Engineer: This site has a loop methionine that both antibody chains reach. The target is a YcfA family protein from Bacteria candidate phyla: MPKIPTLKSREVEHILERAGFVFIRQKGSHRMYIQGMRAVVLPWHTKDLRKGTLSNIIARSGLSVEEFLNLR

The starting antibody Fv is: VH: QVQLVQSGAEVKKPGASVKVSCKASGYTLTKSFINWVRQAPGQGLEWMGWIEPKSGRTNYAQKVQGRVTMTADTSTSTAYMDLRSLRSDDTAVYYCARLLVEYDDDDEENKMVWGQGTTVTVSS VL: DIVMTQTPLSLSVTPGQPASISCKSSQSGDPLIQQFTIYWYLQKPGQPPQLLIYEMSNRASGVPDRFSGSGSGTDFTLKISRVEAEDVGIYYCMQVSQKEDTFGQGTKVEIK

Folding the sequences together gives this model.
Amino acid sequence: MPKIPTLKSREVEHILERAGFVFIRQKGSHRMYIQGMRAVVLPWHTKDLRKGTLSNIIARSGLSVEEFLNLR
Amino acid sequence: QVQLVQSGAEVKKPGASVKVSCKASGYTLTKSFINWVRQAPGQGLEWMGWIEPKSGRTNYAQKVQGRVTMTADTSTSTAYMDLRSLRSDDTAVYYCARLLVEYDDDDEENKMVWGQGTTVTVSS
Amino acid sequence: DIVMTQTPLSLSVTPGQPASISCKSSQSGDPLIQQFTIYWYLQKPGQPPQLLIYEMSNRASGVPDRFSGSGSGTDFTLKISRVEAEDVGIYYCMQVSQKEDTFGQGTKVEIK
């Protein structure tokens, strides 16, 4: 099982967009993305994302950790 | 108020095509995915696919791959589903639907907005 | 292809009593990821479907707290703690995947 690295919001946004998610809006400190019937909410700040937060984003994207990281 | 309004009922013969429209109001079509779902009489729901209106990108269910074309006209806020080579088992109510996502105070709220449905009857 | 199997297909419930609907996915996977793929819909008579539960356990906007979703692995459950007359209709589970979304065959809930 590949380990989840430290990532920032901009890096995750790039991956989501490469996975085919569409940015729909930012509300406060969160950006919302959709693909089909799937939604991902991404905290938007300059610090590293917490590991639990990143893990949940990856899972909600429907990608394996390997697939997600390959879209960096 | 977000609404999806669909075109009216259609009666078709086997081998024909049908094109169902889905007009959006109360939001921008380009920041959405429009899903198409059908329901045969007395049967369950069947997902047919989605379209991303801004890019025209689509994803079709395998069962209808090759017979379906989904398009969108962002200038009229209208999505379309064209199903070709109709068979009697394509008789169904066809729905368009989209996910609405809100996020406020760390609460995520999701709602599906559905069109009213379009009955397509395929008979000899 | 994912197959979602619901049981029972029909359920007759005395008002005020609990109801439970089971949904089983044919696709095995990481349980933590799979939980974010499970949705429940209610289709009331004469209406389009409405979203009831998203991502296994989250109630959609306006859904009463008598509805709850749970599960693990490939087995998922929708519970209604006290069935009311307005809860009649057909309940569908659905699994979202990267390629296709798949509905279960539906469970009809009736009062009696």
């Amino acid at each position: 099982m590949p380990k989840i690295p430290t990532l920032k919001s901009r890096e995750v946004e790039h991956i989501l967009e490469r996975a085919g998610f569409v940015f729909i809006r930012q509300k406060g400190s969160h950006r919302m993305y959709i693909q089909g019937m799937r939604a991902v909410v991404l905290p938007w700040h300059t610090k590293d994302l917490r590991k639990g937060t990143l893990s949940n984003i990856i899972a909600r994207s429907g990608l394996s950790v390997e697939e997600f990281l390959n879209l960096r | 108020q977000v609404q999806l309004v669909q075109s009216g009922a259609e009666v078709k013969k086997p081998g024909a095509s049908v094109k169902v429209s889905c007009k959006a109001s109360g939001y921008t079509l380009t920041k959405s995915f429009i899903n198409w779902v059908r329901q045969a009489p007395g049967q369950g729901l069947e997902w047919m696919g989605w379209i991303e209106p801004k890019s025209g990108r689509t994803n079709y269910a395998q069962k209808v791959q090759g017979r379906v074309t989904m398009t969108a006209d962002t200038s009229t806020s209208t999505a379309y589903m064209d199903l070709r080579s109709l068979r009697s088992d394509d008789t169904a109510v066809y729905y368009c639907a989209r996910l609405l996502v809100e996020y406020d105070d760390d609460d995520e709220e999701n709602k599906m907005v559905w069109g009213q449905g379009t009955t397509v009857t395929v008979s000899s | 292809d994912i197959v979602m199997t619901q049981t029972p297909l029909s359920l007759s419930v005395t008002p005020g009593q609990p109801a439970s609907i089971s949904c089983k996915s044919s696709q095995s996977g990481d349980p933590l990821i799979q939980q974010f793929t499970i949705y429940w819909y209610l289709q009331k008579p004469g209406q389009p479907p409405q979203l009831l539960i998203y991502e296994m356990s989250n109630r959609a906007s306006g859904v009463p707290d008598r509805f709850s979703g749970s599960g693990s692995g490939t087995d998922f459950t929708l519970k209604i703690s006290r069935v009311e007359a307005e809860d009649v209709g057909i309940y569908y589970c659905m699994q979202v995947s990267q390629k296709e979304d798949t509905f279960g065959q539906g469970t009809k809930v009736e009062i009696k």

Analyst: That is target M37, which meets heavy-chain L99 and light-chain M94 and V96. The heavy chain also covers the target's strands, while the light chain reaches its helix at A59 and R60. Every structure here is modelled, and every effect on binding is predicted from those models, not measured. Numbering is sequential along each chain, rather than by an antibody scheme.

Engineer: What comes of the first round, heavy-chain V101→Y + Y103→V + E108→D + light-chain I33→Y?

Analyst: Predicted affinity falls. In CDR-H3, valine at 103 loses the tyrosine's contacts with target M32 and V41. The new tyrosine at 101 reaches M32 and the aspartate pairs with target K27, apparently without compensating, though no change is isolated.

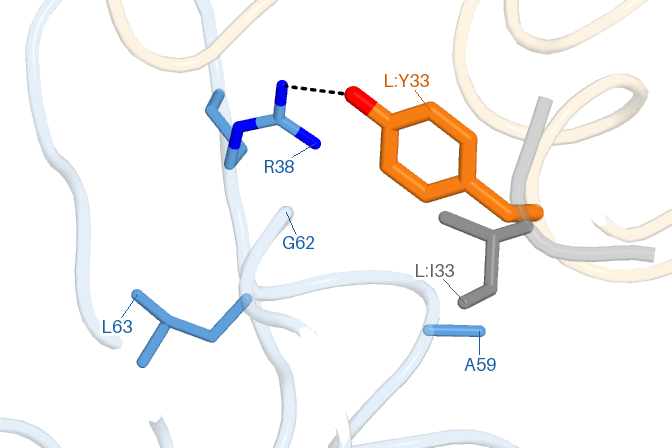
Light-chain I33→Y near target R38, A59, G62 and L63, with the old side chain gray, the new one orange and target residues blue. Dashes in these pictures mark polar contacts in a single prediction; some don't hold up in repeat predictions, and the text doesn't count them.

Engineer: And light-chain Y39→F?

Analyst: Predicted affinity rises sharply, making this the best design so far. The CDR-L1 tyrosine only grazes target M37, whereas phenylalanine rests against it. In these surroundings, dropping the hydroxyl may let the ring settle closer to the nonpolar methionine.

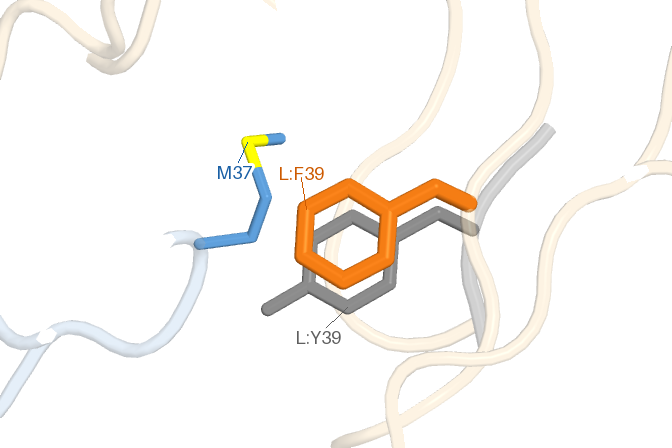
Light-chain Y39→F beside target M37.

Engineer: With that carried forward, what about heavy-chain S32→R + Y103→M + light-chain F36→N + S97→V?

Analyst: Predicted affinity falls steeply, and no reliable complex emerges. The changes remove the heavy-chain ring touching target H30, M32 and V41 and the light-chain ring touching target A59 and R60. Either loss could matter, as could the other changes.

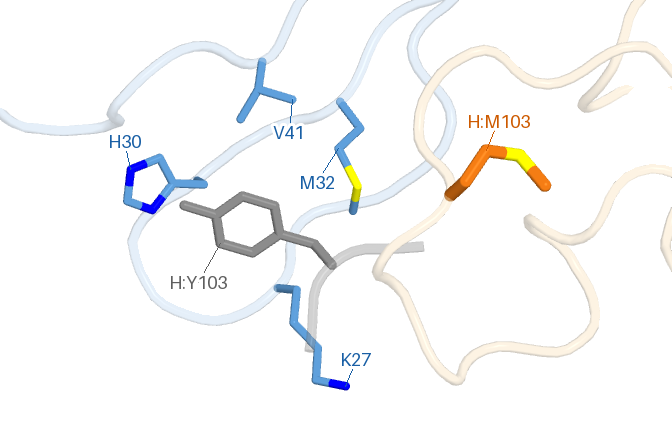
Heavy-chain Y103→M, overlaid on the earlier pose, with target K27, H30, M32 and V41.

Engineer: How does light-chain F36→M fare?

Analyst: Predicted affinity holds about level, and the change is not kept. Methionine covers target A59 and R60 as phenylalanine does, adding a hydrogen bond between its backbone and that of A59. This CDR-L1 position seems not to need a ring.

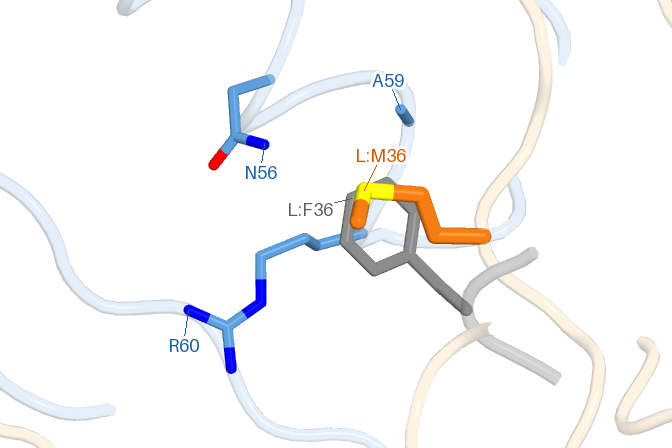
Light-chain F36→M with target N56, A59 and R60.

Engineer: What does light-chain S97→Y do in CDR-L3?

Analyst: It brings a large fall in predicted affinity. Both side chains merely brush target R38, but light-chain F39 leaves target M37 and light-chain Q98 loses its hydrogen bond to target G62. The added bulk may displace its neighbours.

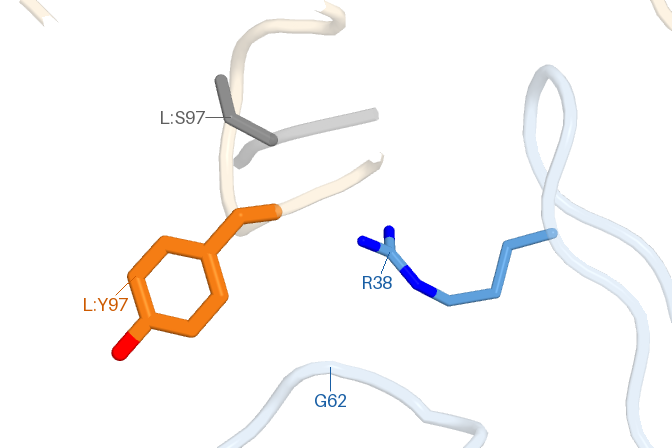
Light-chain S97→Y with target R38 and G62.

Engineer: And heavy-chain E52→Q, in CDR-H2?

Analyst: Predicted affinity falls. Glutamine still touches target V22, but heavy-chain R57 loses its hold on target G20, hydrogen bond included. The glutamate's negative charge may help position that arginine.

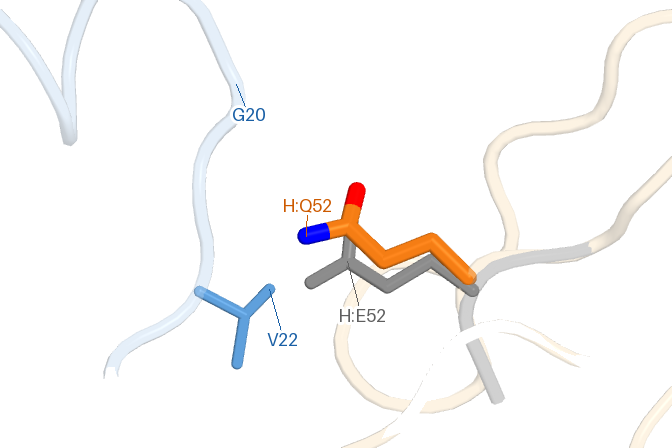
Heavy-chain E52→Q with target G20 and V22.

Engineer: What about heavy-chain E52→M?

Analyst: Here predicted affinity falls a long way. The binder cannot be placed with confidence, so the contact with target V22 is uncertain. Both replacements remove the charge, suggesting that it matters even beside a nonpolar valine.

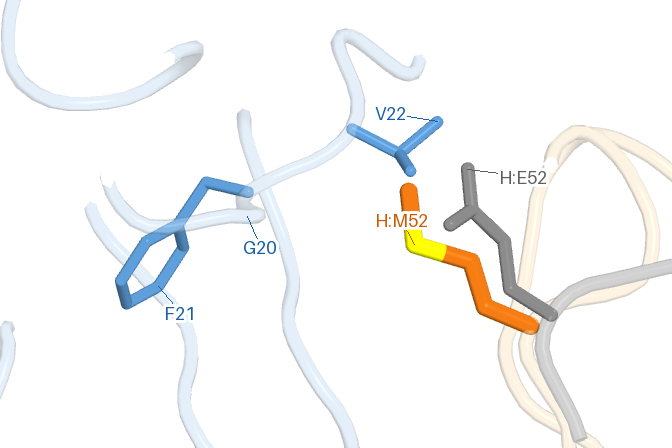
Heavy-chain E52→M, overlaid on the earlier pose, with target G20, F21 and V22.

Engineer: How does heavy-chain M112→Y turn out?

Analyst: Predicted affinity falls sharply. The CDR-H3 methionine lies against target M37, while tyrosine finds no lasting partner. The loop also loses its bonds to target R25 and H30, so the rigid, bulkier ring may disturb its shape.

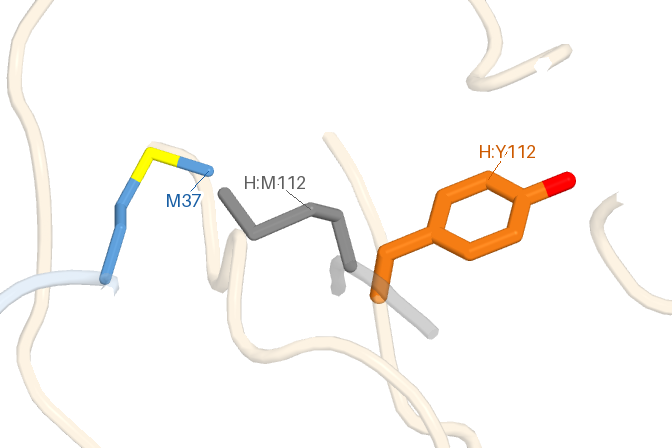
Heavy-chain M112→Y beside target M37.

Engineer: Take heavy-chain N35→V + D104→E + light-chain I33→V + S97→I. What happens?

Analyst: The fall in predicted affinity is large, with no dependable pose to explain it. Beforehand, heavy-chain N35 touches target M37, heavy-chain D104 pairs with target K27, and light-chain I33 lies on target A59 and G62. Which change does the harm is unresolved.

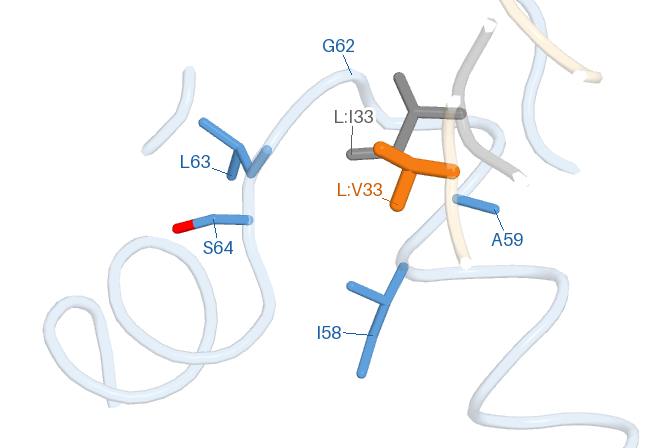
Light-chain I33→V with target I58, A59, G62, L63 and S64.

Engineer: And heavy-chain N35→I + light-chain F39→K + V96→L?

Analyst: Predicted affinity again falls steeply, and the pose is uncertain. All the replaced residues touch target M37. Putting a charged lysine beside that nonpolar side chain is plausibly costly, although the other changes could also spoil the fit.

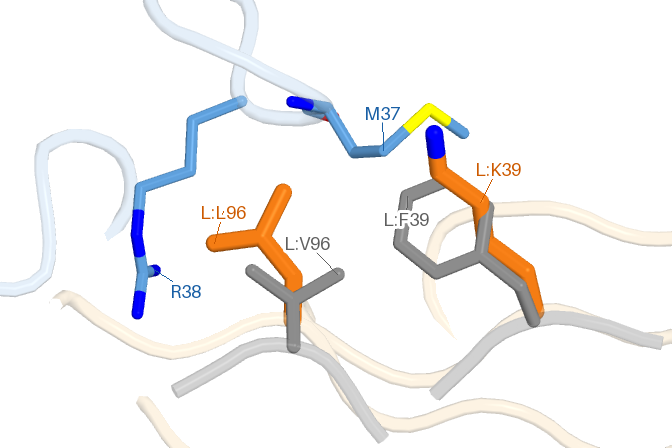
Light-chain V96→L + F39→K, overlaid on the earlier pose, with target M37 and R38.

Engineer: What follows from heavy-chain E108→W?

Analyst: Predicted affinity is essentially unchanged, so glutamate stays. Tryptophan trades a salt bridge with target R60 for packing across target R25, K27, M32 and V41. CDR-H3 also loses its salt bridge to R25 and its contact with target H30, so gains and losses appear to cancel.

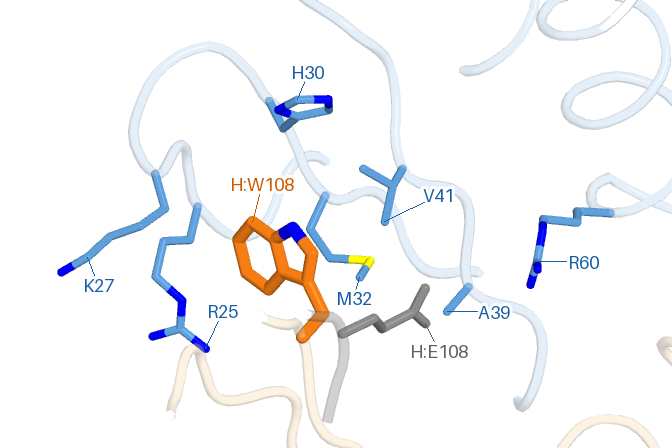
Heavy-chain E108→W with target R25, K27, H30, M32, A39, V41 and R60.

Engineer: How about heavy-chain Y103→L + E108→D + light-chain F36→L + S97→P?

Analyst: Predicted affinity falls heavily. Neither new heavy-chain residue keeps a stable contact, giving up the tyrosine's hold on target H30, M32 and V41 and the glutamate's bridge to target R60. The light-chain leucine still covers the helix, which points toward CDR-H3 without proving it responsible.

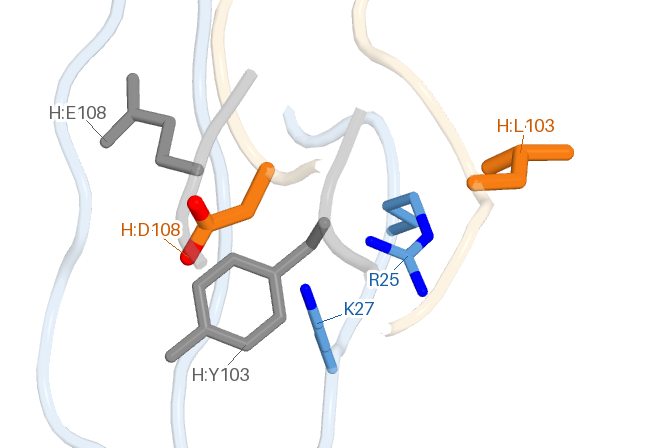
Heavy-chain Y103→L + E108→D with target R25 and K27, the old binder overlaid on the new pose.

Engineer: And light-chain V96→S?

Analyst: There is a steep fall in predicted affinity. The CDR-L3 valine nestles against target M37 and R38. Serine hydrogen-bonds to R38 but gives up that packing, and light-chain F39 also leaves M37. Nonpolar bulk seems worth more here than the polar bond.

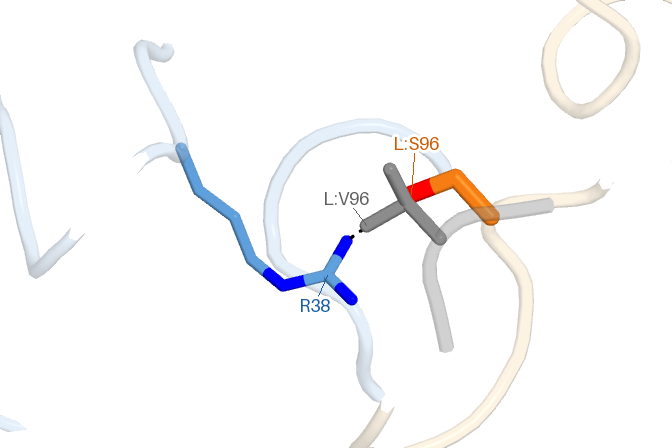
Light-chain V96→S with target R38, the old binder overlaid on the new pose.

Engineer: What does heavy-chain E102→D give?

Analyst: Predicted affinity falls sharply. The salt bridge to target R25 survives, but the pose shifts: heavy-chain K31 leaves target I24, and heavy-chain V101 and Y103 lose hydrogen bonds to target R25 and H30. The shorter acid may pull the binder out of position to reach its partner.

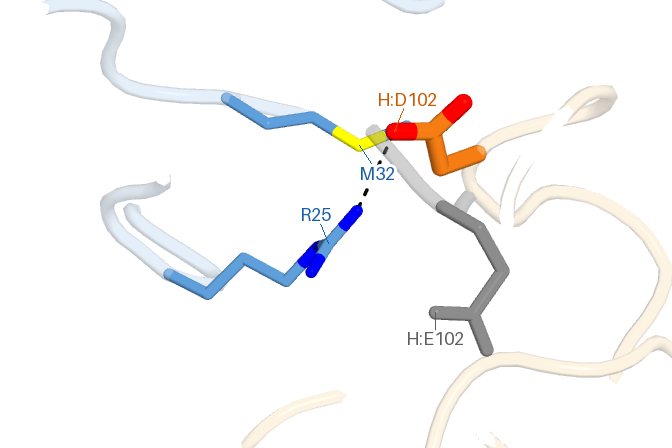
Heavy-chain E102→D with target R25 and M32.

Engineer: And light-chain L32→M, in CDR-L1?

Analyst: Predicted affinity falls by a wide margin, with no trustworthy pose. The leucine only skims target S55 and A59, so its contacts do not explain this.

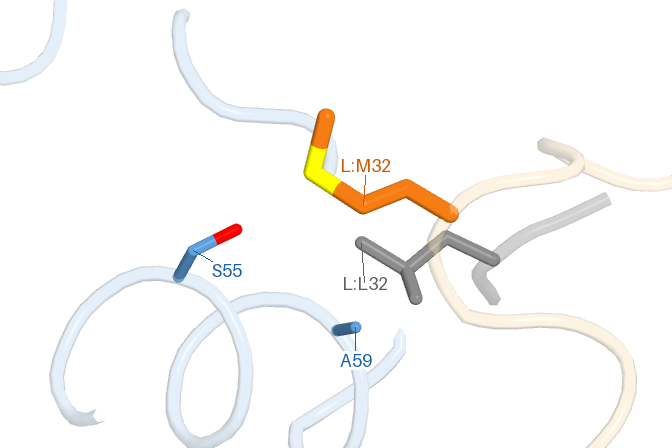
Light-chain L32→M, overlaid on the earlier pose, with target S55 and A59.

Engineer: What about heavy-chain N110→W + light-chain F36→M + T37→S?

Analyst: Predicted affinity rises, and this becomes the best design so far. Where asparagine hardly reaches target A39, the broad CDR-H3 tryptophan lies across target R38 and A39. Serine turns a glancing contact with R38 into a hydrogen bond. These gains seem to outweigh losses on the helix, where the methionine has no settled contact and light-chain E55 loses its bridge to target R60. No single change can take the credit.

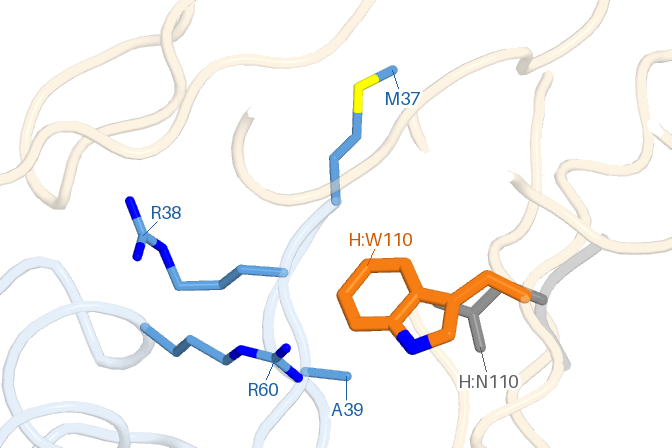
Heavy-chain N110→W with target M37, R38, A39 and R60.

Engineer: On that design, what comes of heavy-chain K31→R + M112→V + light-chain M36→K + F39→Y?

Analyst: Predicted affinity rises again, and the whole set is kept. The CDR-H1 arginine adds target F23 to lysine's contacts with V22 and I24. The new light-chain lysine regains target A59 and R60 and hydrogen-bonds to target N56 and, through backbone, R38. Valine mostly withdraws from target M37, while the restored tyrosine packs against it and bonds to its backbone. The hydroxyl's value may therefore depend on its surroundings, though this round cannot separate the contributions.

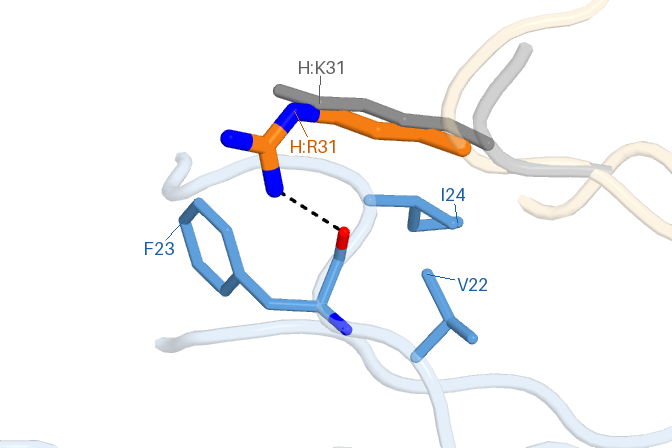
Heavy-chain K31→R with target V22, F23 and I24.

Engineer: And heavy-chain F33→L + R57→H + Y103→G?

Analyst: Predicted affinity falls. Leucine keeps target V22, I34 and Q35 but misses G36, and histidine loses target G20. Glycine makes a backbone hydrogen bond to target K27 but abandons H30, M32 and V41. Each smaller residue covers less surface, so any could contribute.

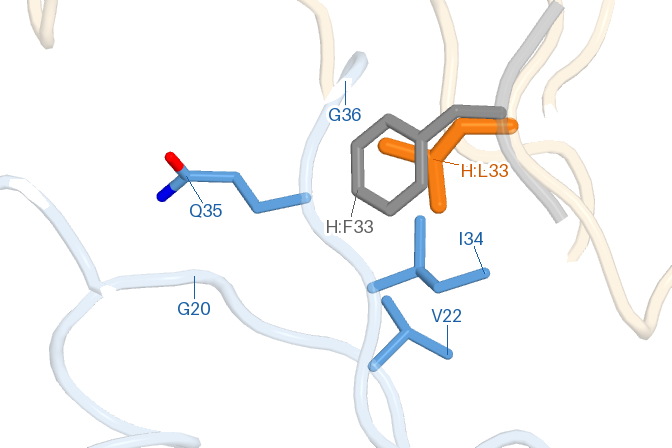
Heavy-chain F33→L with target G20, V22, I34, Q35 and G36.

Engineer: Which design is best overall?

Analyst: It carries heavy-chain K31→R + N110→W + M112→V + light-chain F36→K + T37→S, with light-chain 39 back at tyrosine. Its predicted affinity is far above the start's, and its modelled interface is confident. The sequence is: VH: QVQLVQSGAEVKKPGASVKVSCKASGYTLTRSFINWVRQAPGQGLEWMGWIEPKSGRTNYAQKVQGRVTMTADTSTSTAYMDLRSLRSDDTAVYYCARLLVEYDDDDEEWKVVWGQGTTVTVSS VL: DIVMTQTPLSLSVTPGQPASISCKSSQSGDPLIQQKSIYWYLQKPGQPPQLLIYEMSNRASGVPDRFSGSGSGTDFTLKISRVEAEDVGIYYCMQVSQKEDTFGQGTKVEIK

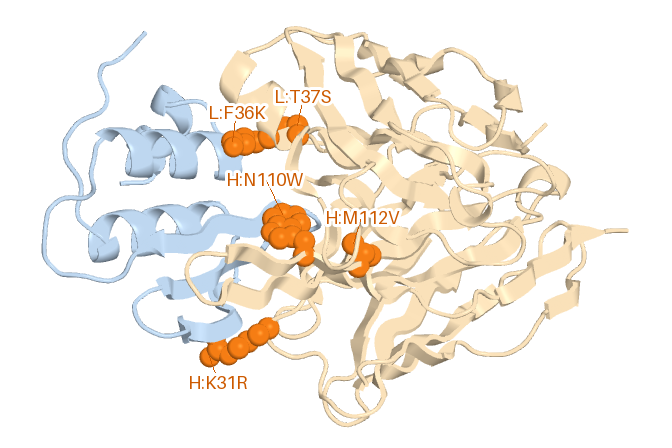
The whole final complex, with the target pale blue, the binder pale orange and side chains that differ from the start as orange spheres.

Engineer: So what does this target want from a binder?

Analyst: The predictions favor a snug, largely nonpolar enclosure for target M37, built from heavy-chain N35 and L99, light-chain M94 and an aromatic ring at light-chain 39. Next door, target R38 and A39 suit light-chain V96 and, on evidence from combined changes, a small hydroxyl at light-chain 37 and a broad ring at heavy-chain 110.

On the strands, they favor aromatics at heavy-chain 33 and 103, glutamates at heavy-chain 52 and 102, and long basic side chains at heavy-chain 31 and 57. The helix accepts varied side chains with nonpolar length at light-chain 36, while light-chain E55 and heavy-chain E108 pair with target R60.

They argue against shortening heavy-chain E102, neutralizing heavy-chain E52, serine at light-chain 96, methionine at light-chain 32, and tyrosine at either light-chain 97 or heavy-chain 112.